The starting design was a 113-residue nanobody directed against a glutaredoxin domain-containing protein from Mesangiospermae. All structures and binding effects described here were predicted by computation, and none was measured in an experiment.

Target sequence: MCKAKSINKTYCGYCQRVKHLLTQLGVSYKVVKLDKEGDGAVVQSALADWTGLTTVPNVFIGGNHIGGCDSVTEKHQAGQLVPLLRSARAVET

Starting nanobody: EVQLVESGGGVVQPGGSLRLSCVASRIDFSRRIMAWYRQTPGNQRDWLATISNKDTTAYADSVKGRFTVSRDNAKNTVYLQMNSLRPEDTALYYCRDRLLDYWGQGTLVTVSS

Backbone model:
Amino acid sequence: MCKAKSINKTYCGYCQRVKHLLTQLGVSYKVVKLDKEGDGAVVQSALADWTGLTTVPNVFIGGNHIGGCDSVTEKHQAGQLVPLLRSARAVET
Amino acid sequence: EVQLVESGGGVVQPGGSLRLSCVASRIDFSRRIMAWYRQTPGNQRDWLATISNKDTTAYADSVKGRFTVSRDNAKNTVYLQMNSLRPEDTALYYCRDRLLDYWGQGTLVTVSS
Repeated sequence: MCKAKSINKTYCGYCQRVKHLLTQLGVSYKVVKLDKEGDGAVVQSALADWTGLTTVPNVFIGGNHIGGCDSVTEKHQAGQLVPLLRSARAVET
Repeated sequence: EVQLVESGGGVVQPGGSLRLSCVASRIDFSRRIMAWYRQTPGNQRDWLATISNKDTTAYADSVKGRFTVSRDNAKNTVYLQMNSLRPEDTALYYCRDRLLDYWGQGTLVTVSS
């Protein structure tokens, strides 16, 4: 079961910022690097249709779309990110 | 609880055809990206084909021209049409919700003379 997932590309600075934050919070997460996937273009196009977000990173917690780097950062600064991660069991209590 | 259930596997001679089905429940299927994988003993699952919510497809080189992925949103079903089967296609075949990592239990395909 994937509790938190970041859809990234190799050589993405914003993706590194999101990974850094999640690592600091002790999050158990998966990274999907679209440029390393044979279906990456299809997945990216479908993500744009589903989420409205055409860029990476594209972060999901507990199967819910959170957004890119700015959205994740904003939720963290508002004190909302850690509760989301806990409810999805993506961090240790 | 999301469930993916594959079916349609069986034994077939080389050169034959099979159509696999994967029925999904308890998901908003029309918006999902669905994919097929296969696994032989001792190996990782290999990606074969992906179909988006708008029927855009991608295939692994090993199956291009022989396998076709399709979907029927009214039946919450994704299909894999497998033609010109070879002994090396023998494997356990899985469907997957590509982004949320839901997997079926698999259906066995055996291609033998």

Residues are numbered sequentially along each chain, not by an antibody scheme. The nanobody sat against a helical stretch of the target, with I33 of CDR1 on target V43 and A46, K54 of CDR2 on target D49, and L99 of CDR3 on target L47 and W50. Binder W47, T50 and A58 gathered around target D39 in the preceding loop. In CDR3, R98 formed salt bridges with target E37 and D39, while D101 paired with K5 and K30 on the target's strands.

Each mutant was compared with the parent sequence, meaning the best design at that point.

## Mutant 1: L99S

The predicted result of L99S was poorer binding. The CDR3 leucine had rested on target L47 and W50 and made a backbone hydrogen bond to target K5. The serine mutant could not be placed on the target reliably, so a loss of hydrophobic packing was only a plausible explanation.

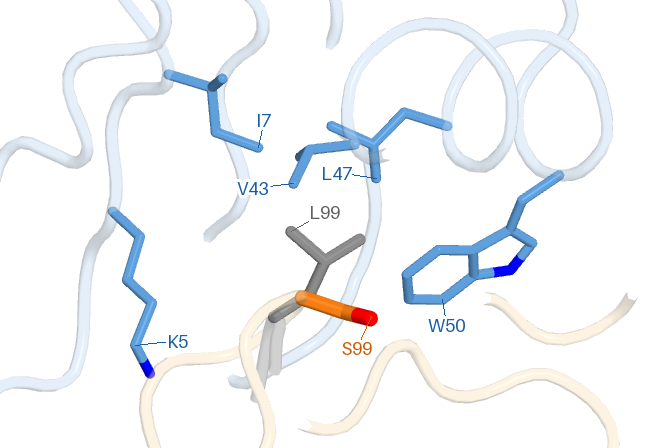
L99S, with the old side chain in gray, the new one in orange, and target residues including K5, L47 and W50 in blue. These views use one predicted model apiece and draw its polar contacts as dashes; the text counts only contacts that most of the models share.

## Mutant 2: L99I

The L99I variant was predicted to be a far stronger binder than the parent sequence. Isoleucine kept the leucine's contacts and also reached target F60. Binder I33 gained target L47, although binder K54 left target D49. Branching closer to the backbone apparently suited this hydrophobic patch, and L99I was carried forward.

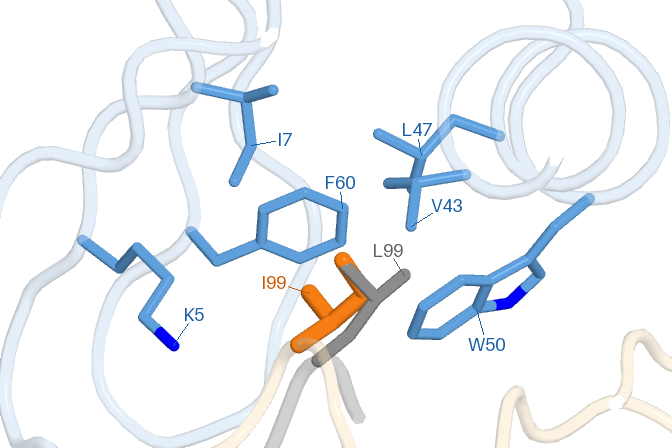
L99I beside target K5, I7, V43, L47, W50 and F60.

## Mutant 3: S52I

Against the parent sequence, S52I was expected to lose heavily on binding. The CDR2 serine had only grazed target V42 and A46, whereas isoleucine packed against both, and new contacts formed at target E37. However, binder I33 lost target A46 and L47, suggesting that the added bulk displaced more valuable packing.

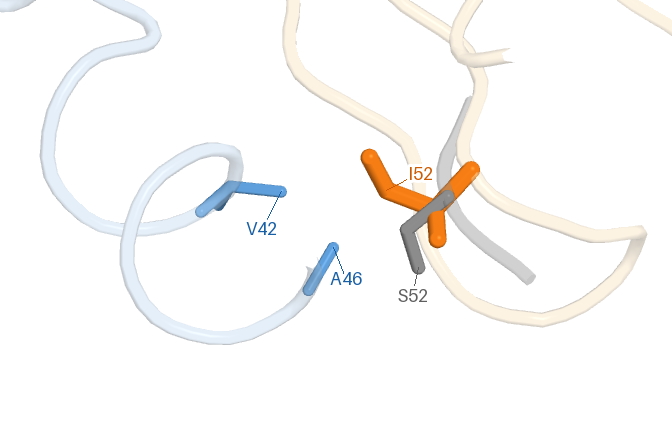
S52I beside target V42 and A46.

## Mutant 4: R32G

In the model, R32G performed worse against the target than the parent sequence. The CDR1 arginine had lain against target W50. Glycine made no lasting contact, and binder L100 also lost that ring. The long side chain probably helped enclose the tryptophan, and glycine may also have loosened the loop.

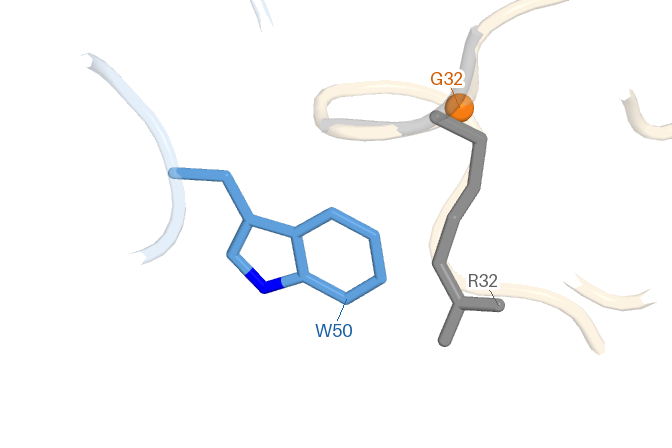
R32G beside target W50.

## Mutant 5: N53L

N53L outperformed the parent sequence in predicted binding. This CDR2 position exchanged a hydrogen bond to target D49 for packing on target A46, D49 and W50. Binder K54 now formed a salt bridge with D49, and binder A58 reached target V42. Leucine seemed to cover the helix while leaving the acid to a charged partner. The mutation joined L99I in the parent sequence.

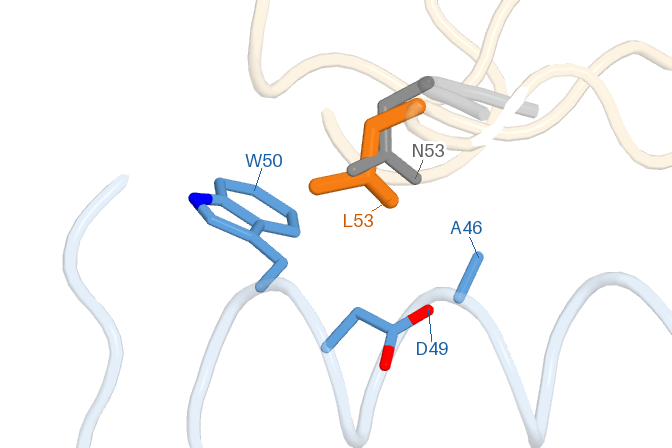
N53L beside target A46, D49 and W50.

## Mutant 6: I33V

For I33V, the computed outcome was much poorer binding. The CDR1 isoleucine had packed against target A46 and L47, but valine, one carbon smaller, only brushed A46. Binder T56 also lost target V42. Valine was probably too short to reach the helix properly, and new contacts from binder R98 did not compensate.

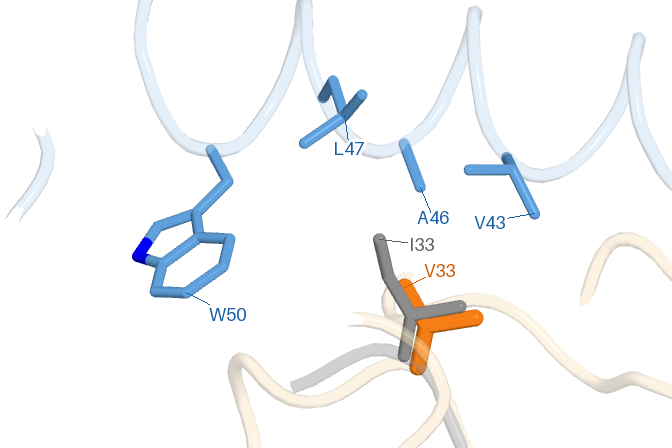
I33V beside target V43, A46, L47 and W50.

## Mutant 7: R96K

The R96K variant was modelled as a stronger binder than the parent sequence. Either residue put a positive charge from CDR3 near target K5, so the potential repulsion remained. Binder I99 gained target I7, while binder D101 lost its salt bridge to target K30. The benefit may have come from a resettled loop, though the contacts did not establish this. R96K was retained alongside L99I and N53L.

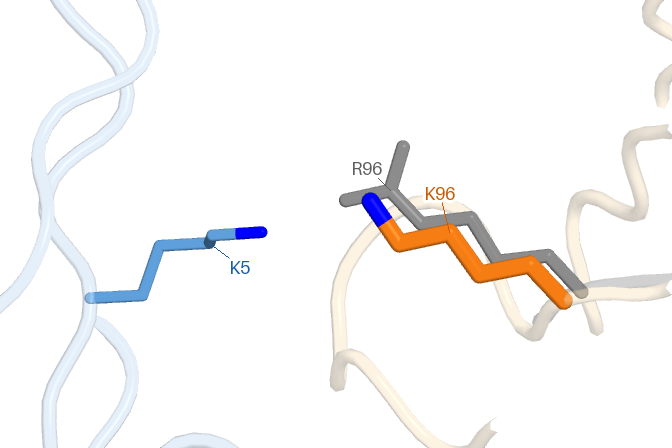
R96K beside target K5.

## Mutant 8: T50A

T50A was predicted to lose to the parent sequence on binding. Alanine still touched target D39 but lacked the hydroxyl with which the CDR2 threonine had hydrogen-bonded to it. Binder T56 also left target V42. Covering a carboxylate without offering it a hydrogen bond was a likely cost.

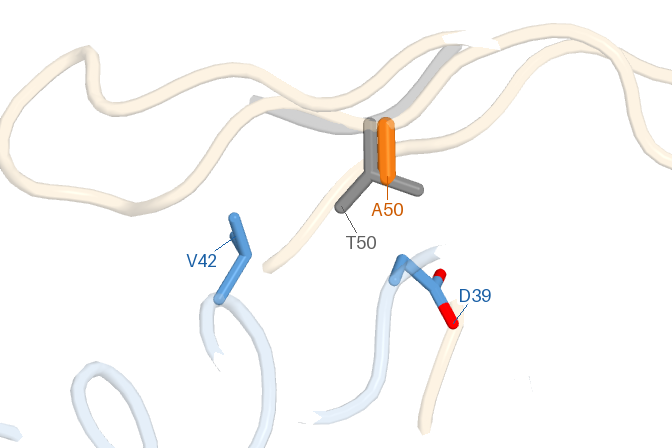
T50A beside target D39 and V42.

## Mutant 9: L100F

L100F performed far worse than the parent sequence in modelled binding. Like the CDR3 leucine, phenylalanine contacted target W50, F60 and G63, but the main-chain hydrogen bond with target C2 disappeared. Binder R32 and I99 lost target W50, and binder L53 lost target D49, suggesting that the larger ring pushed its neighbours out of place.

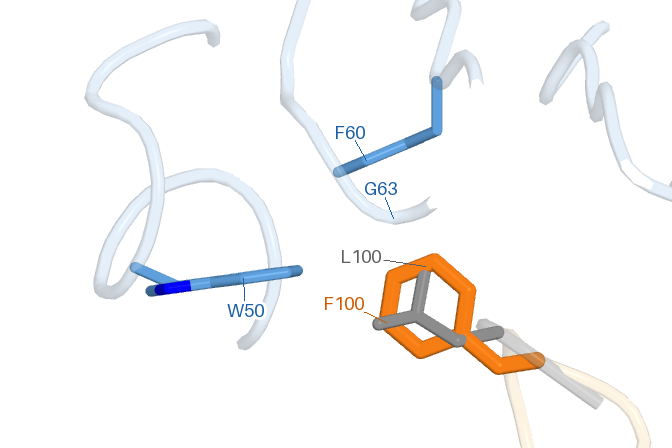
L100F beside target W50, F60 and G63.

## Mutant 10: D101Q

D101Q fell well below the parent sequence in predicted binding. The CDR3 aspartate had touched target C2 and formed a salt bridge with target K5. Neutral glutamine lay against target K30 and V32 instead, and binder R31 and L53 lost their hold on target W50. The charge pair may have helped orient the whole nanobody.

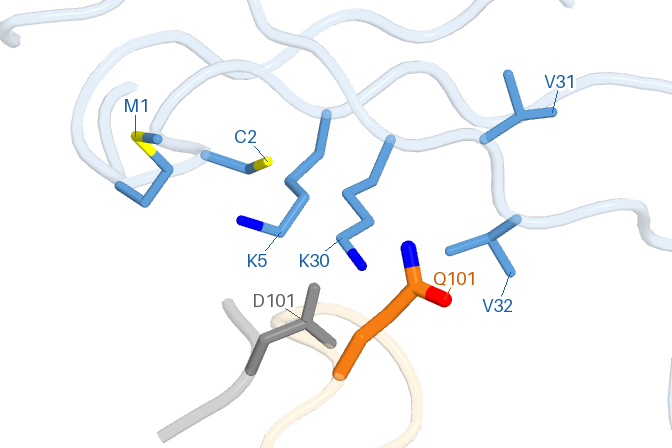
D101Q beside target C2, K5, K30 and V32.

## Mutant 11: T56I

The prediction for T56I was essentially unchanged binding. Threonine and isoleucine both rested against target V42, so the extra hydrophobic bulk in CDR2 apparently found nothing further to cover. The parent sequence kept its threonine.

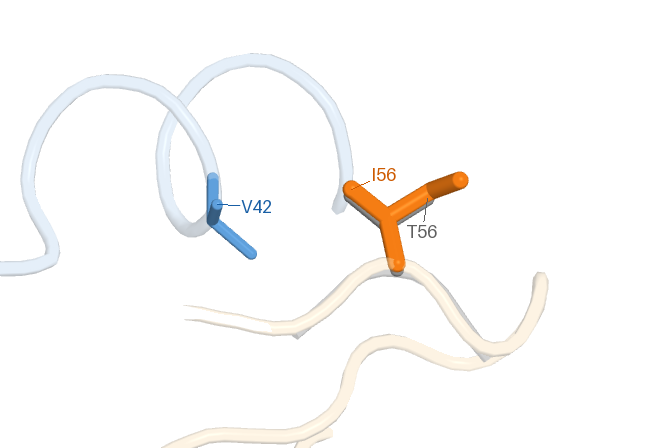
T56I beside target V42.

## Mutant 12: R31L

The R31L variant was computed to bind about as well as the parent sequence. Leucine preserved this CDR1 position's packing on target W50 but gave up the hydrogen bond to that residue's backbone, and binder I99 lost target I7. Neither interaction seemed essential in this setting. The mutation was not adopted.

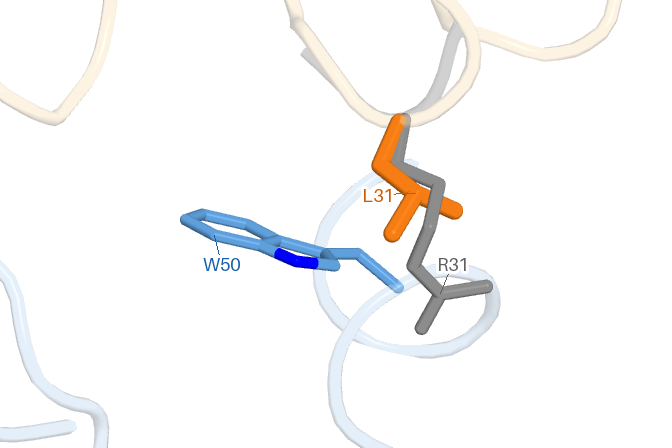
R31L beside target W50.

## Mutant 13: L100I

Against the parent sequence, L100I was expected to lose by a wide margin. Isoleucine kept only target G63, giving up target W50 and F60 and the main-chain bond with target C2. A restored salt bridge between binder D101 and target K30 did not offset this. The branching that suited position 99 appeared to fit poorly one residue later.

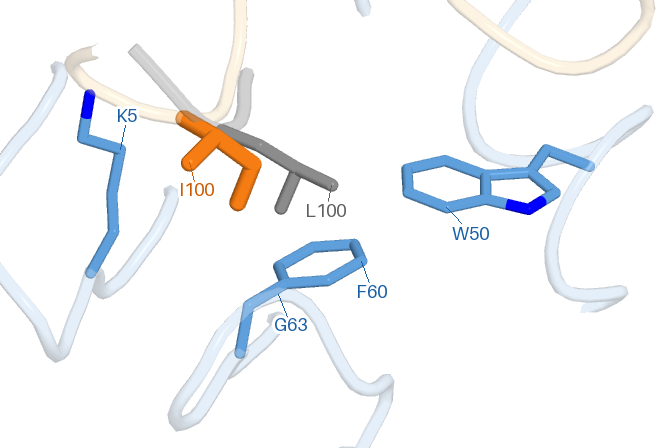
L100I beside target K5, W50, F60 and G63.

## Mutant 14: I33E

In the model, I33E performed far worse against the target than the parent sequence. The contacts at this position moved from target A46 and L47 to target V42 and V43. Binder A58 lost target V42, and binder I99 lost target I7. Placing a carboxylate on this nonpolar face probably stripped it of water without supplying a partner.

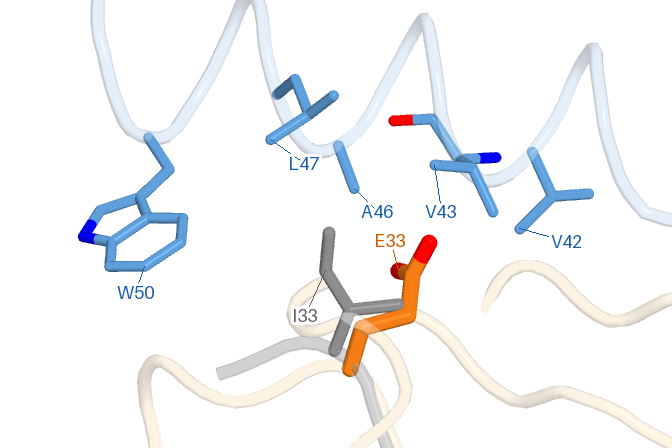
I33E beside target V42, V43, A46, L47 and W50.

## Mutant 15: I33V

I33V, now made in a parent sequence carrying R96K, greatly underperformed it in predicted binding. Valine again lost target L47 and scarcely reached target A46. Binder T56 and A58 came away from target V42, and binder I99 from target I7. The repeat supported the inference that side-chain reach mattered here.

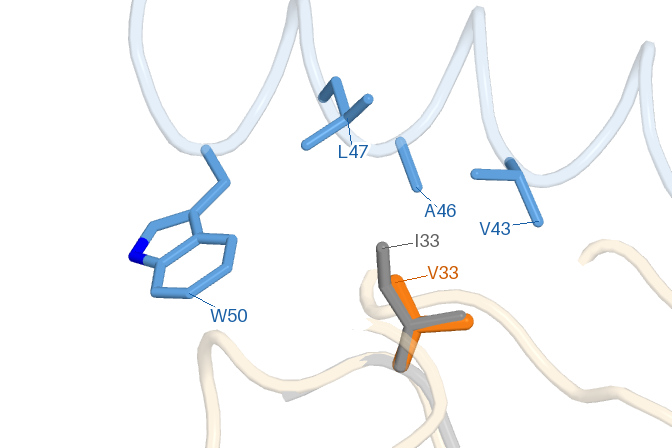
I33V with target V43, A46, L47 and W50.

## Mutant 16: I33L

The computed result of I33L was poorer binding. Leucine kept target A46 but traded target L47 for V43. Binder R32 and L53 lost target W50, and binder T56 lost target V42. Preserving size and hydrophobicity may have made the penalty milder than with valine or glutamate, but shape evidently counted too.

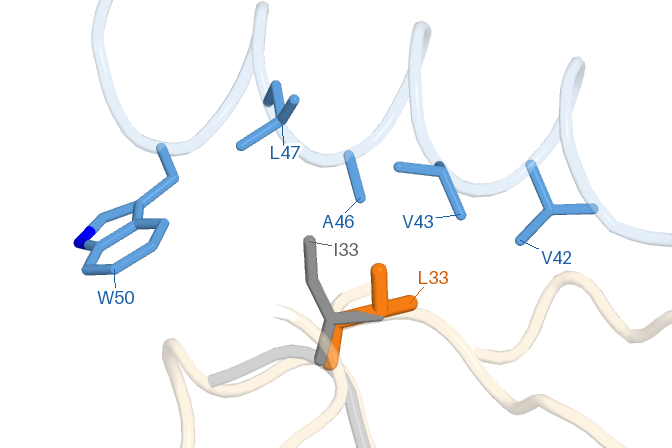
I33L beside target V42, V43, A46, L47 and W50.

## Mutant 17: I99T

The I99T variant was predicted to be a much weaker binder than the parent sequence. Threonine held target W50 and F60 but lost target I7 and L47. The backbone hydrogen bond to target K5 passed to binder L100, which lost target C2, W50 and F60. As with serine, a smaller polar residue seemed unable to seat CDR3 in this patch.

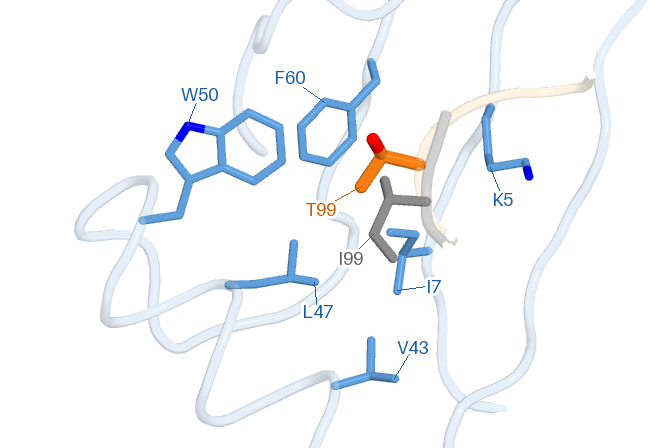
I99T beside target K5, I7, L47, W50 and F60.

## Mutant 18: D101E

D101E was expected to lose heavily to the parent sequence on binding. Glutamate kept the salt bridge to target K5 and also paired with target K30. However, it left target C2, and binder L100 lost its main-chain bond to that residue. The longer side chain may have satisfied the lysines at the expense of backbone alignment.

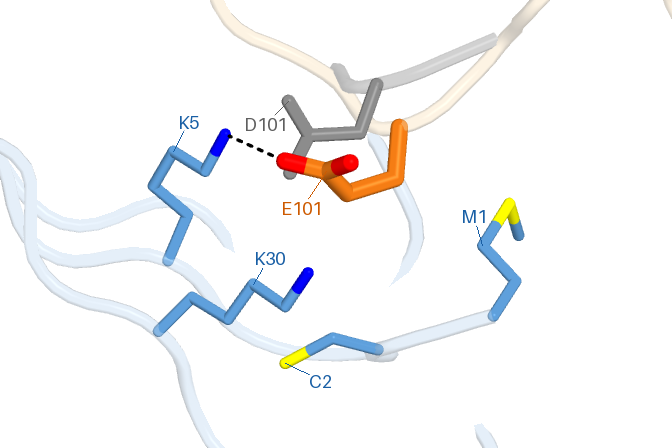
D101E beside target M1, C2, K5 and K30.

## Mutant 19: T50R

T50R performed far worse than the parent sequence in computed binding. Arginine replaced the hydrogen bond to target D39 with a salt bridge, and binder I33 and I99 gained target V43. Meanwhile binder R31, I33 and W47 lost target W50, L47 and G38, respectively. The charge was complementary, but the side chain was probably too large for the space.

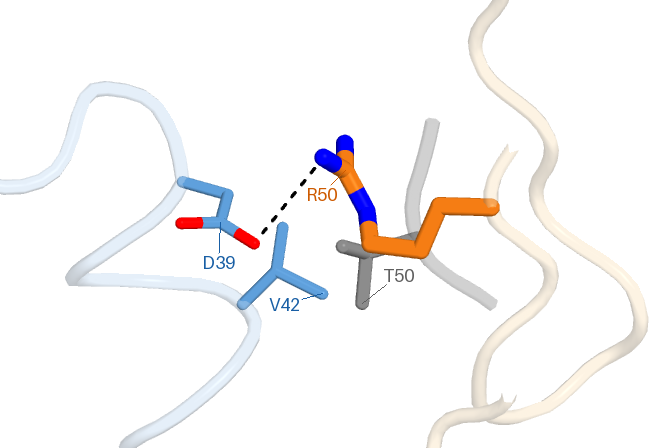
T50R beside target D39 and V42.

## The final design and the target's preferences

The best design combined N53L, R96K and L99I. It was predicted to bind far better than the starting nanobody, and its interface was modelled with confidence.

Final nanobody: EVQLVESGGGVVQPGGSLRLSCVASRIDFSRRIMAWYRQTPGNQRDWLATISLKDTTAYADSVKGRFTVSRDNAKNTVYLQMNSLRPEDTALYYCKDRILDYWGQGTLVTVSS

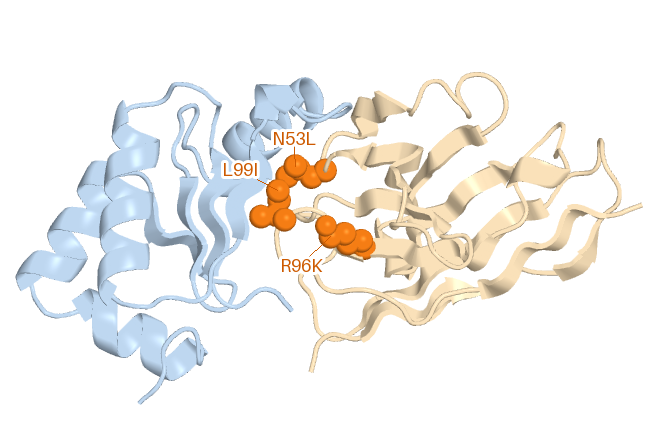
The final complex, with the target in pale blue, the binder in pale orange, and the side chains of binder L53, K96 and I99 as orange spheres.

The predictions favored closely fitted aliphatic side chains on the hydrophobic surface formed by target A46, L47, W50 and F60. In the binder, this meant isoleucine at 33 and 99 and leucine at 53 and 100, with R32 helping to cover target W50. Leucine and isoleucine were not interchangeable at 33, 99 or 100.

Around that core, they favored short polar partners: binder T50 for target D39, and binder D101 for target K5. Binder K54 and R98 supplied salt bridges to the target's acids, although neither was varied, and lysine was preferred to arginine at binder position 96. Positions 31 and 56 each tolerated the hydrophobic replacement tried, without gain.

The predictions argued against smaller or polar residues at binder positions 33 and 99, and against added bulk at 50, 52 and 100. Every mutant that lost the main-chain bond between binder L100 and target C2 fared much worse, and new salt bridges did not rescue mutants whose surrounding fit had been disturbed.